Reading the interface of a minibinder for SecY-interacting protein

The surface this binder covers on SecY-interacting protein, from Gammaproteobacteria, combines a helical face with neighbouring strands and loops. Nonpolar side chains lie among arginines, histidines and aspartates, and the 78-residue minibinder meets them with a helix, a loop and three strands.

Target sequence: MPGQFHQQFTEFVESYQKQHPTLLSWVDPEHHSPCQYGEVLDGEVHWRPVKAVPTLDLAKTQHALELEFPEQLTEFYTSYFGGGLKVQHERGELELLMSWHQADFERLQQNIIAHILMKRRLKQRETVFIAATDHDDYLISVLVATGEVYLEKVGMEVKDLLAPDLATFLQQLSF

Starting binder sequence: DIERFLDEVLSPEERRKLERKVEVLYERSDPLADPPRSGLNLIFAEVETKKGNTVLVIVQEFKDGELKAIFAAELDPN

All structures and binding changes here come from computation, and no measurement confirms them. Each variant is made from, and compared with, the incumbent, meaning the best design so far.

1. Problem: What does F44Y do in the binder's first strand? Solution: Predicted binding is essentially unchanged, and the start remains the incumbent. Both rings rest against target Ala114, His115 and Met118, so the added hydroxyl seems to be tolerated. A salt bridge also appears between binder Lys63 and target Glu95, without a net benefit.

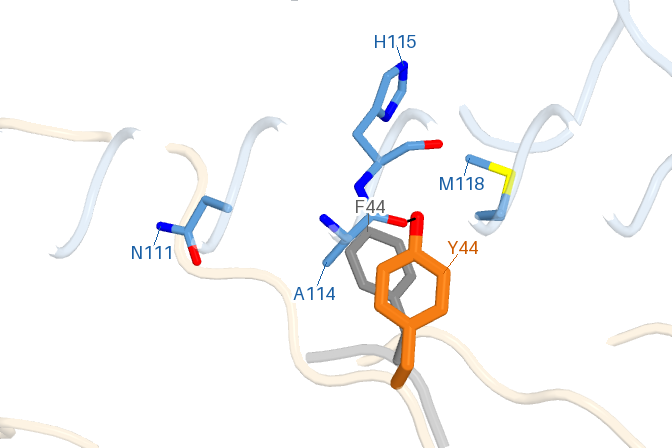
F44Y, with the old side chain in gray, the new one in orange, and target Asn111, Ala114, His115 and Met118 in blue. Each close-up shows one of several predicted models, with close polar atoms joined by dashes; the text follows the consensus of the predictions, so the two can differ.

2. Problem: How does the binder fare with the loop mutation D34G? Solution: It scores above the start and becomes the incumbent. Asp34 only grazes target Trp26, and glycine makes no lasting contact, so the contacts do not explain the gain. Glycine's backbone freedom may help the loop settle.

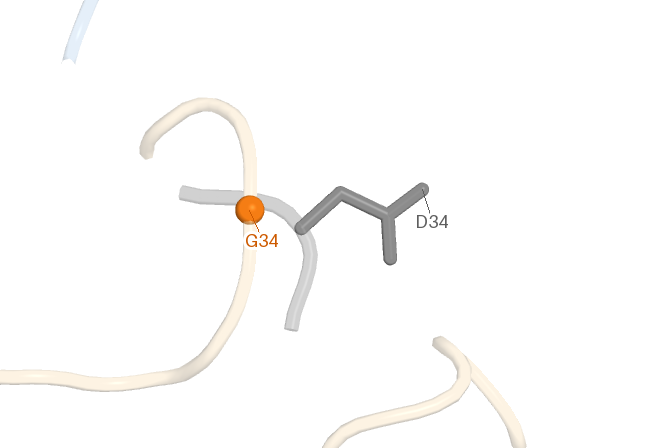
D34G, with no target residue close enough to be drawn.

3. Problem: What follows from F71I in the third strand? Solution: Predicted binding is greatly reduced, and the mutation is dropped. Binder Phe71 lies against target Leu122 and Gly155, whereas the variant cannot be placed reliably on the target. Isoleucine is also nonpolar, which suggests that the ring's flat shape or reach matters.

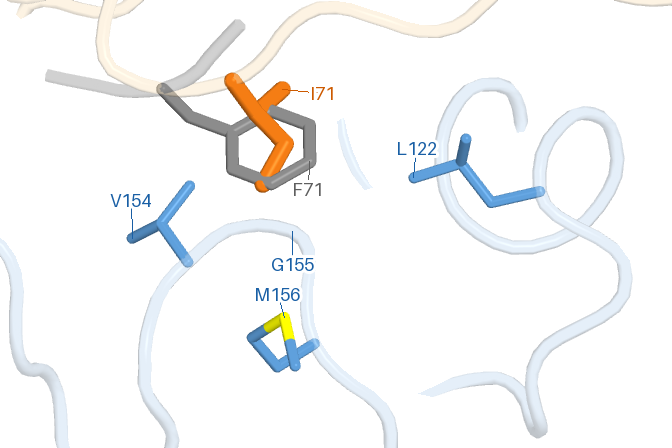
F71I beside target Leu122, Val154, Gly155 and Met156.

4. Problem: How does I58E/E61I, in the second strand, compare with the incumbent? Solution: It scores far below and is set aside. In the incumbent, Ile58 touches target Met118 and Val154, while Glu61 forms a salt bridge with target Arg107. The variant has no dependable bound model. Putting a charge on a nonpolar patch or removing a charge pair could each be responsible.

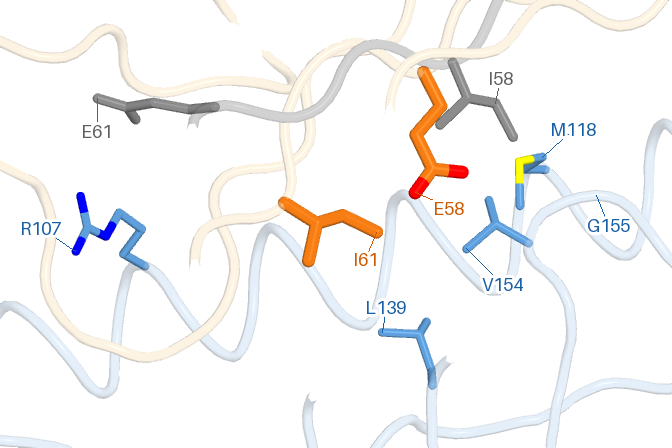
I58E/E61I with target Arg107, Met118, Leu139, Val154 and Gly155.

5. Problem: What is the effect of L56Q in the same strand? Solution: The variant scores level with the incumbent, which stays. Leucine and glutamine both only brush target Arg121 and Leu122, so this position probably contributes little. Binder Phe44 trades target Ala114 and His115 for Arg121, and binder Leu75 loses target Leu122, with no overall effect.

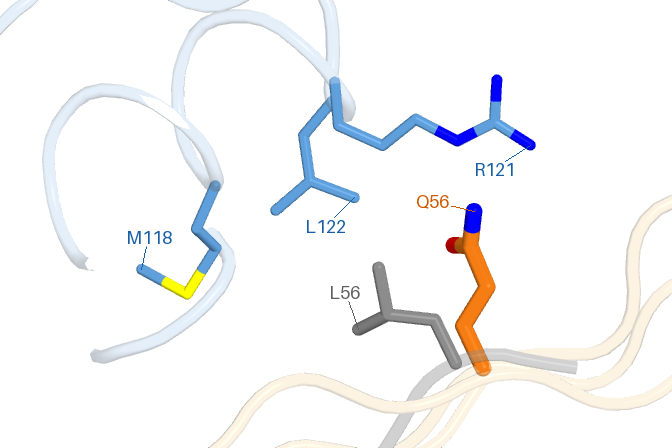
L56Q near target Met118, Arg121 and Leu122.

6. Problem: What does F44Y do with D34G in place? Solution: Predicted binding is again about the same, so Phe44 stays. Tyrosine keeps the contacts with target Ala114, His115 and Met118 and adds a hydrogen bond to His115. Meanwhile, binder Lys68 loses its salt bridge to target Asp136, perhaps offsetting that bond.

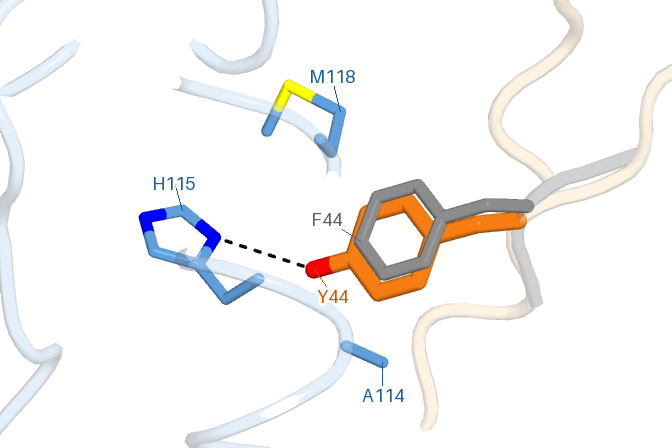
F44Y against target Ala114, His115 and Met118.

7. Problem: Where does L32F/F71P, changing the second helix and third strand, rank? Solution: It is a far poorer predicted binder and is discarded. Binder Leu32 contacts target His101 and Asp104, and Phe71 covers target Leu122 and Gly155, but the variant's placement is uncertain. Proline removes the ring and generally disrupts strands, although a cost from L32F cannot be excluded.

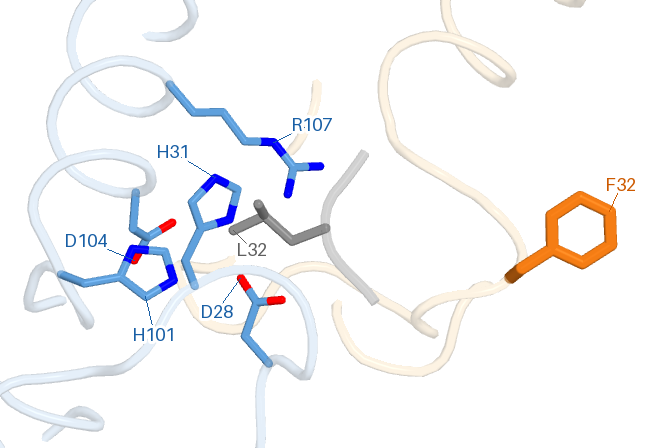
L32F laid onto the earlier design's pose, near target Asp28, His31, His101, Asp104 and Arg107.

8. Problem: What happens with S29Y in the second helix? Solution: The mutation is predicted to diminish binding and is not kept. Serine makes glancing contact with target Arg107 and Gln110, while tyrosine leans on Arg107. The closer contact does not explain the decline, though the bulky ring may be awkward to accommodate.

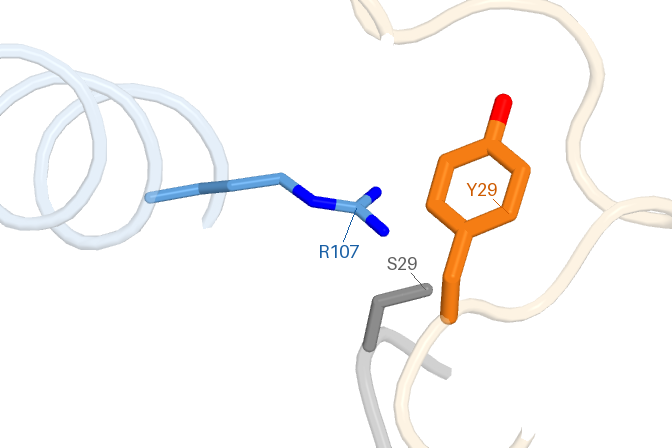
S29Y beside target Arg107, with the old binder laid onto the new pose.

9. Problem: How does E61M fare in the second strand? Solution: It scores far below the incumbent, so Glu61 stays. Neutral methionine cannot reproduce the salt bridge to target Arg107, and no trustworthy complex emerges. The negative charge therefore seems important in this design, a reading that also fits I58E/E61I.

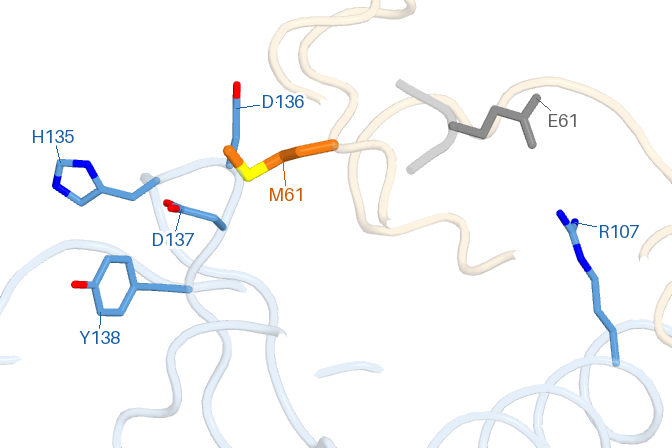
E61M laid onto the earlier design's pose, with target Arg107, His135, Asp136, Asp137 and Tyr138.

10. Problem: What comes of I70L/L75F in the third strand? Solution: Predicted binding falls sharply, and neither mutation is retained. Binder Ile70 sits against target Asp137 and Val154, and Leu75 against target Arg121 and Leu122. The variant's contacts cannot be assigned with confidence. Both replacements are nonpolar, so shape probably matters at one or both sites.

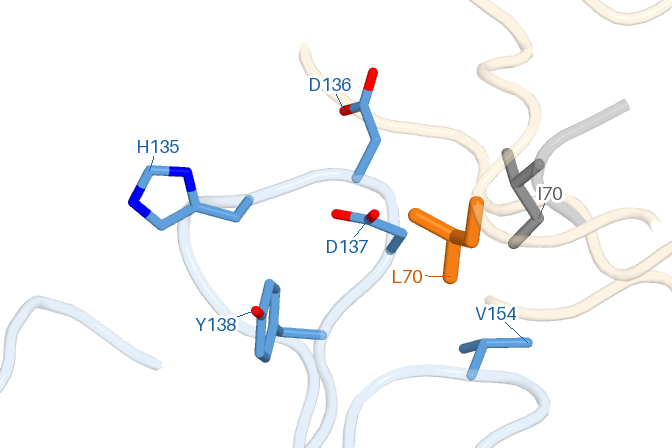
I70L laid onto the earlier design's pose, among target His135, Asp136, Asp137, Tyr138 and Val154.

11. Problem: How does the binder respond to F44S/F71D in its first and third strands? Solution: It becomes a much poorer predicted binder, and the incumbent stands. The original rings cover target Ala114, His115 and Met118 at one site and Leu122 and Gly155 at the other. The variant finds no convincing position. Small polar or charged groups plausibly cover these patches poorly, but their separate costs are unknown.

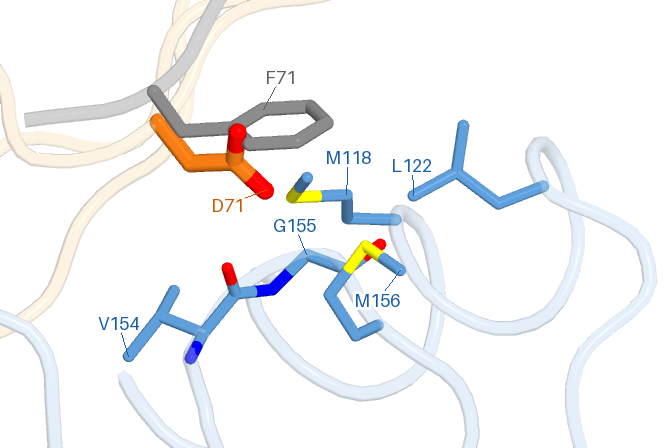
F71D near target Met118, Leu122, Val154, Gly155 and Met156.

12. Problem: What does I70W do in the third strand? Solution: It is predicted to diminish binding greatly and is rejected. Isoleucine fits beside target Asp137 and Val154, while the tryptophan variant has no reliable bound arrangement. The large ring may crowd the site, or the strand may favor isoleucine's branching near the backbone, which I70L also removes.

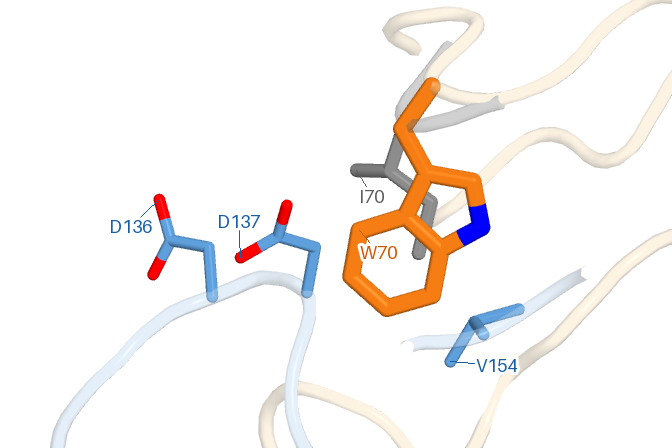
I70W with target Asp136, Asp137 and Val154.

13. Problem: Where does R37F/L75Y, in the loop and third strand, rank? Solution: It scores far below the incumbent and is left behind. Binder Arg37 hydrogen-bonds to target Ser25 and the Trp26 backbone, and lies against Trp26, Trp100 and Asp104. Binder Leu75 meets target Arg121 and Leu122. The new complex is too uncertain to read. Phenylalanine lacks arginine's side-chain hydrogen-bond donors, but L75Y could also be costly.

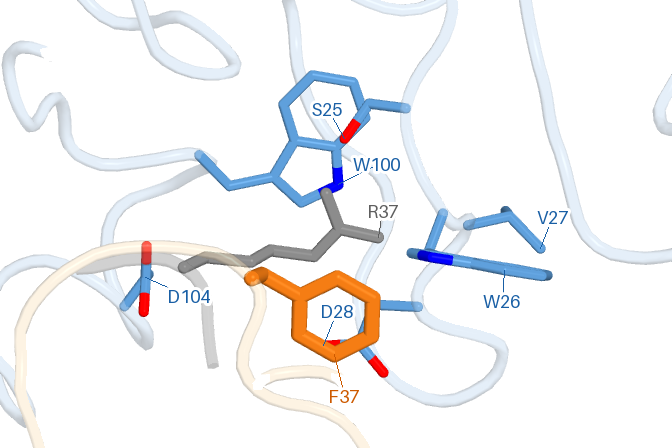
R37F among target Ser25, Trp26, Trp100 and Asp104.

14. Problem: What is the effect of I58Y in the second strand? Solution: Predicted binding holds roughly steady, and Ile58 stays. Tyrosine keeps target Met118 and Val154 and adds packing and a hydrogen bond with His115. The backbones of binder Leu40 and Leu42 gain hydrogen bonds to target Asn111, and Leu42 reaches target Phe129. However, binder Phe44 loses target Ala114 and His115, and Ile70 loses target Asp137, so gains and losses may cancel.

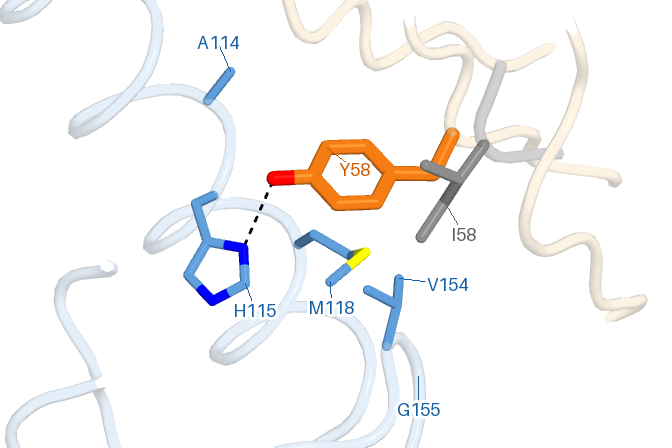
I58Y beside target Ala114, His115, Met118, Val154 and Gly155.

15. Problem: What follows from K68T in the third strand? Solution: Predicted binding is severely reduced, so Lys68 is retained. Lysine forms a salt bridge with target Asp136 that short, neutral threonine cannot make, and the variant's docking is unresolved. That bridge also disappears in variant 6 without a net penalty, so its loss may be only part of the explanation.

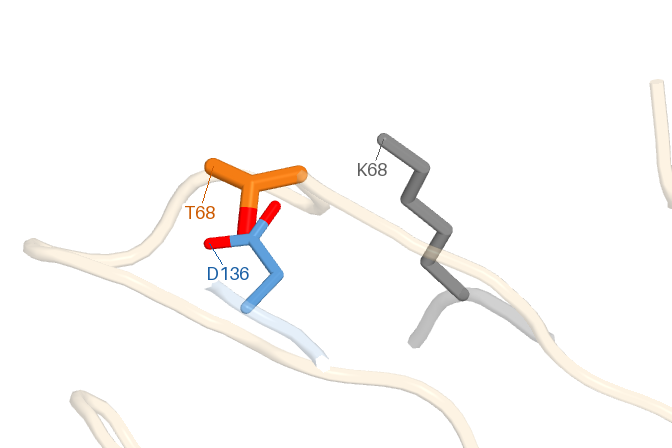
K68T laid onto the earlier design's pose, next to target Asp136.

16. Problem: How does Q60R fare in the second strand? Solution: It is predicted to boost binding and joins D34G in the incumbent. Glutamine scarcely reaches target Asp136, whereas arginine hydrogen-bonds to that residue's backbone. A longer, positively charged donor plausibly suits this acidic target loop.

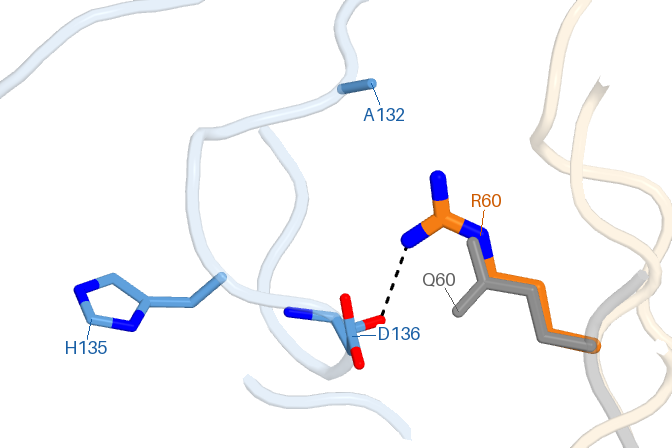
Q60R with target Ala132, His135 and Asp136.

17. Problem: What comes of P31E/F44Y, in the second helix and first strand? Solution: Predicted binding is greatly improved, and both mutations are kept. Binder Pro31 has no stable target contact, while Glu31 makes a backbone hydrogen bond to target His31. Phe44 here touches target Met118 and Arg121, whereas Tyr44 covers Ala114, His115 and Met118 and hydrogen-bonds to His115. Binder Ser29 also gains hydrogen bonds to target Arg107, and Ala33 meets target Asp104. F44Y alone is neutral in earlier incumbents, which hints at a role for P31E, but neither is isolated in this background.

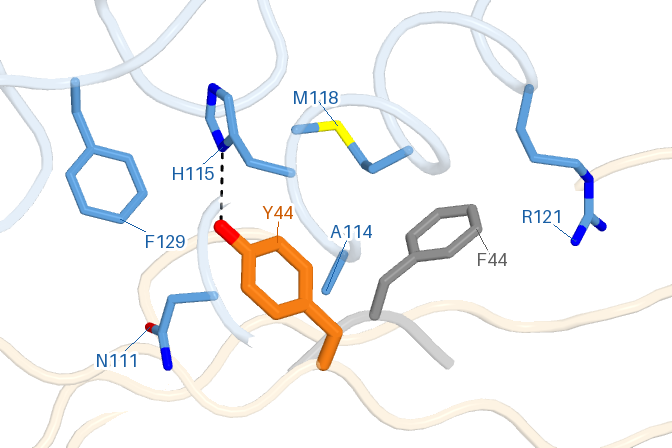
F44Y among target Asn111, Ala114, His115, Met118, Arg121 and Phe129.

The best design of the series carries P31E/D34G/F44Y/Q60R. It scores far above the start, and its interface is modelled with confidence.

Final binder sequence: DIERFLDEVLSPEERRKLERKVEVLYERSDELAGPPRSGLNLIYAEVETKKGNTVLVIVREFKDGELKAIFAAELDPN

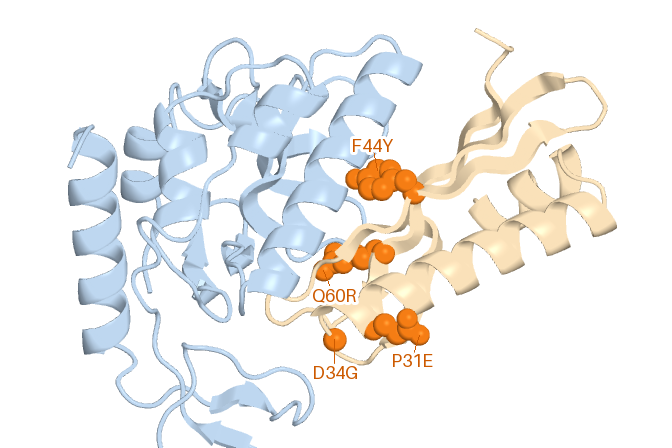
The whole final complex, with the target in pale blue, the binder in pale orange and the side chains that differ from the start as orange spheres.

Against this target, the predictions favor well-fitted nonpolar side chains on the binder's strands. These include an aromatic ring at 44 over target Ala114, His115 and Met118, phenylalanine at 71 against target Leu122 and Gly155, and isoleucine at 70 beside target Val154. Binder position 58 accepts isoleucine or tyrosine, and 56 tolerates glutamine. Binder Leu40 and Leu75 add further packing, though neither is varied alone.

Around these, the predictions favor complementary polar groups: binder Arg60 and Lys68 facing target Asp136, and glutamate at 61, although its bridge to target Arg107 is absent from the final model. That model also pairs binder Arg37 with target Ser25 and Trp26, and binder Glu46 with target Arg121. Glycine is favored at binder position 34, as is Glu31 together with Tyr44. The changes to avoid, as predicted, are removing the ring at 71, placing bulky aromatics at 29 or 70, and neutralizing 61 or 68.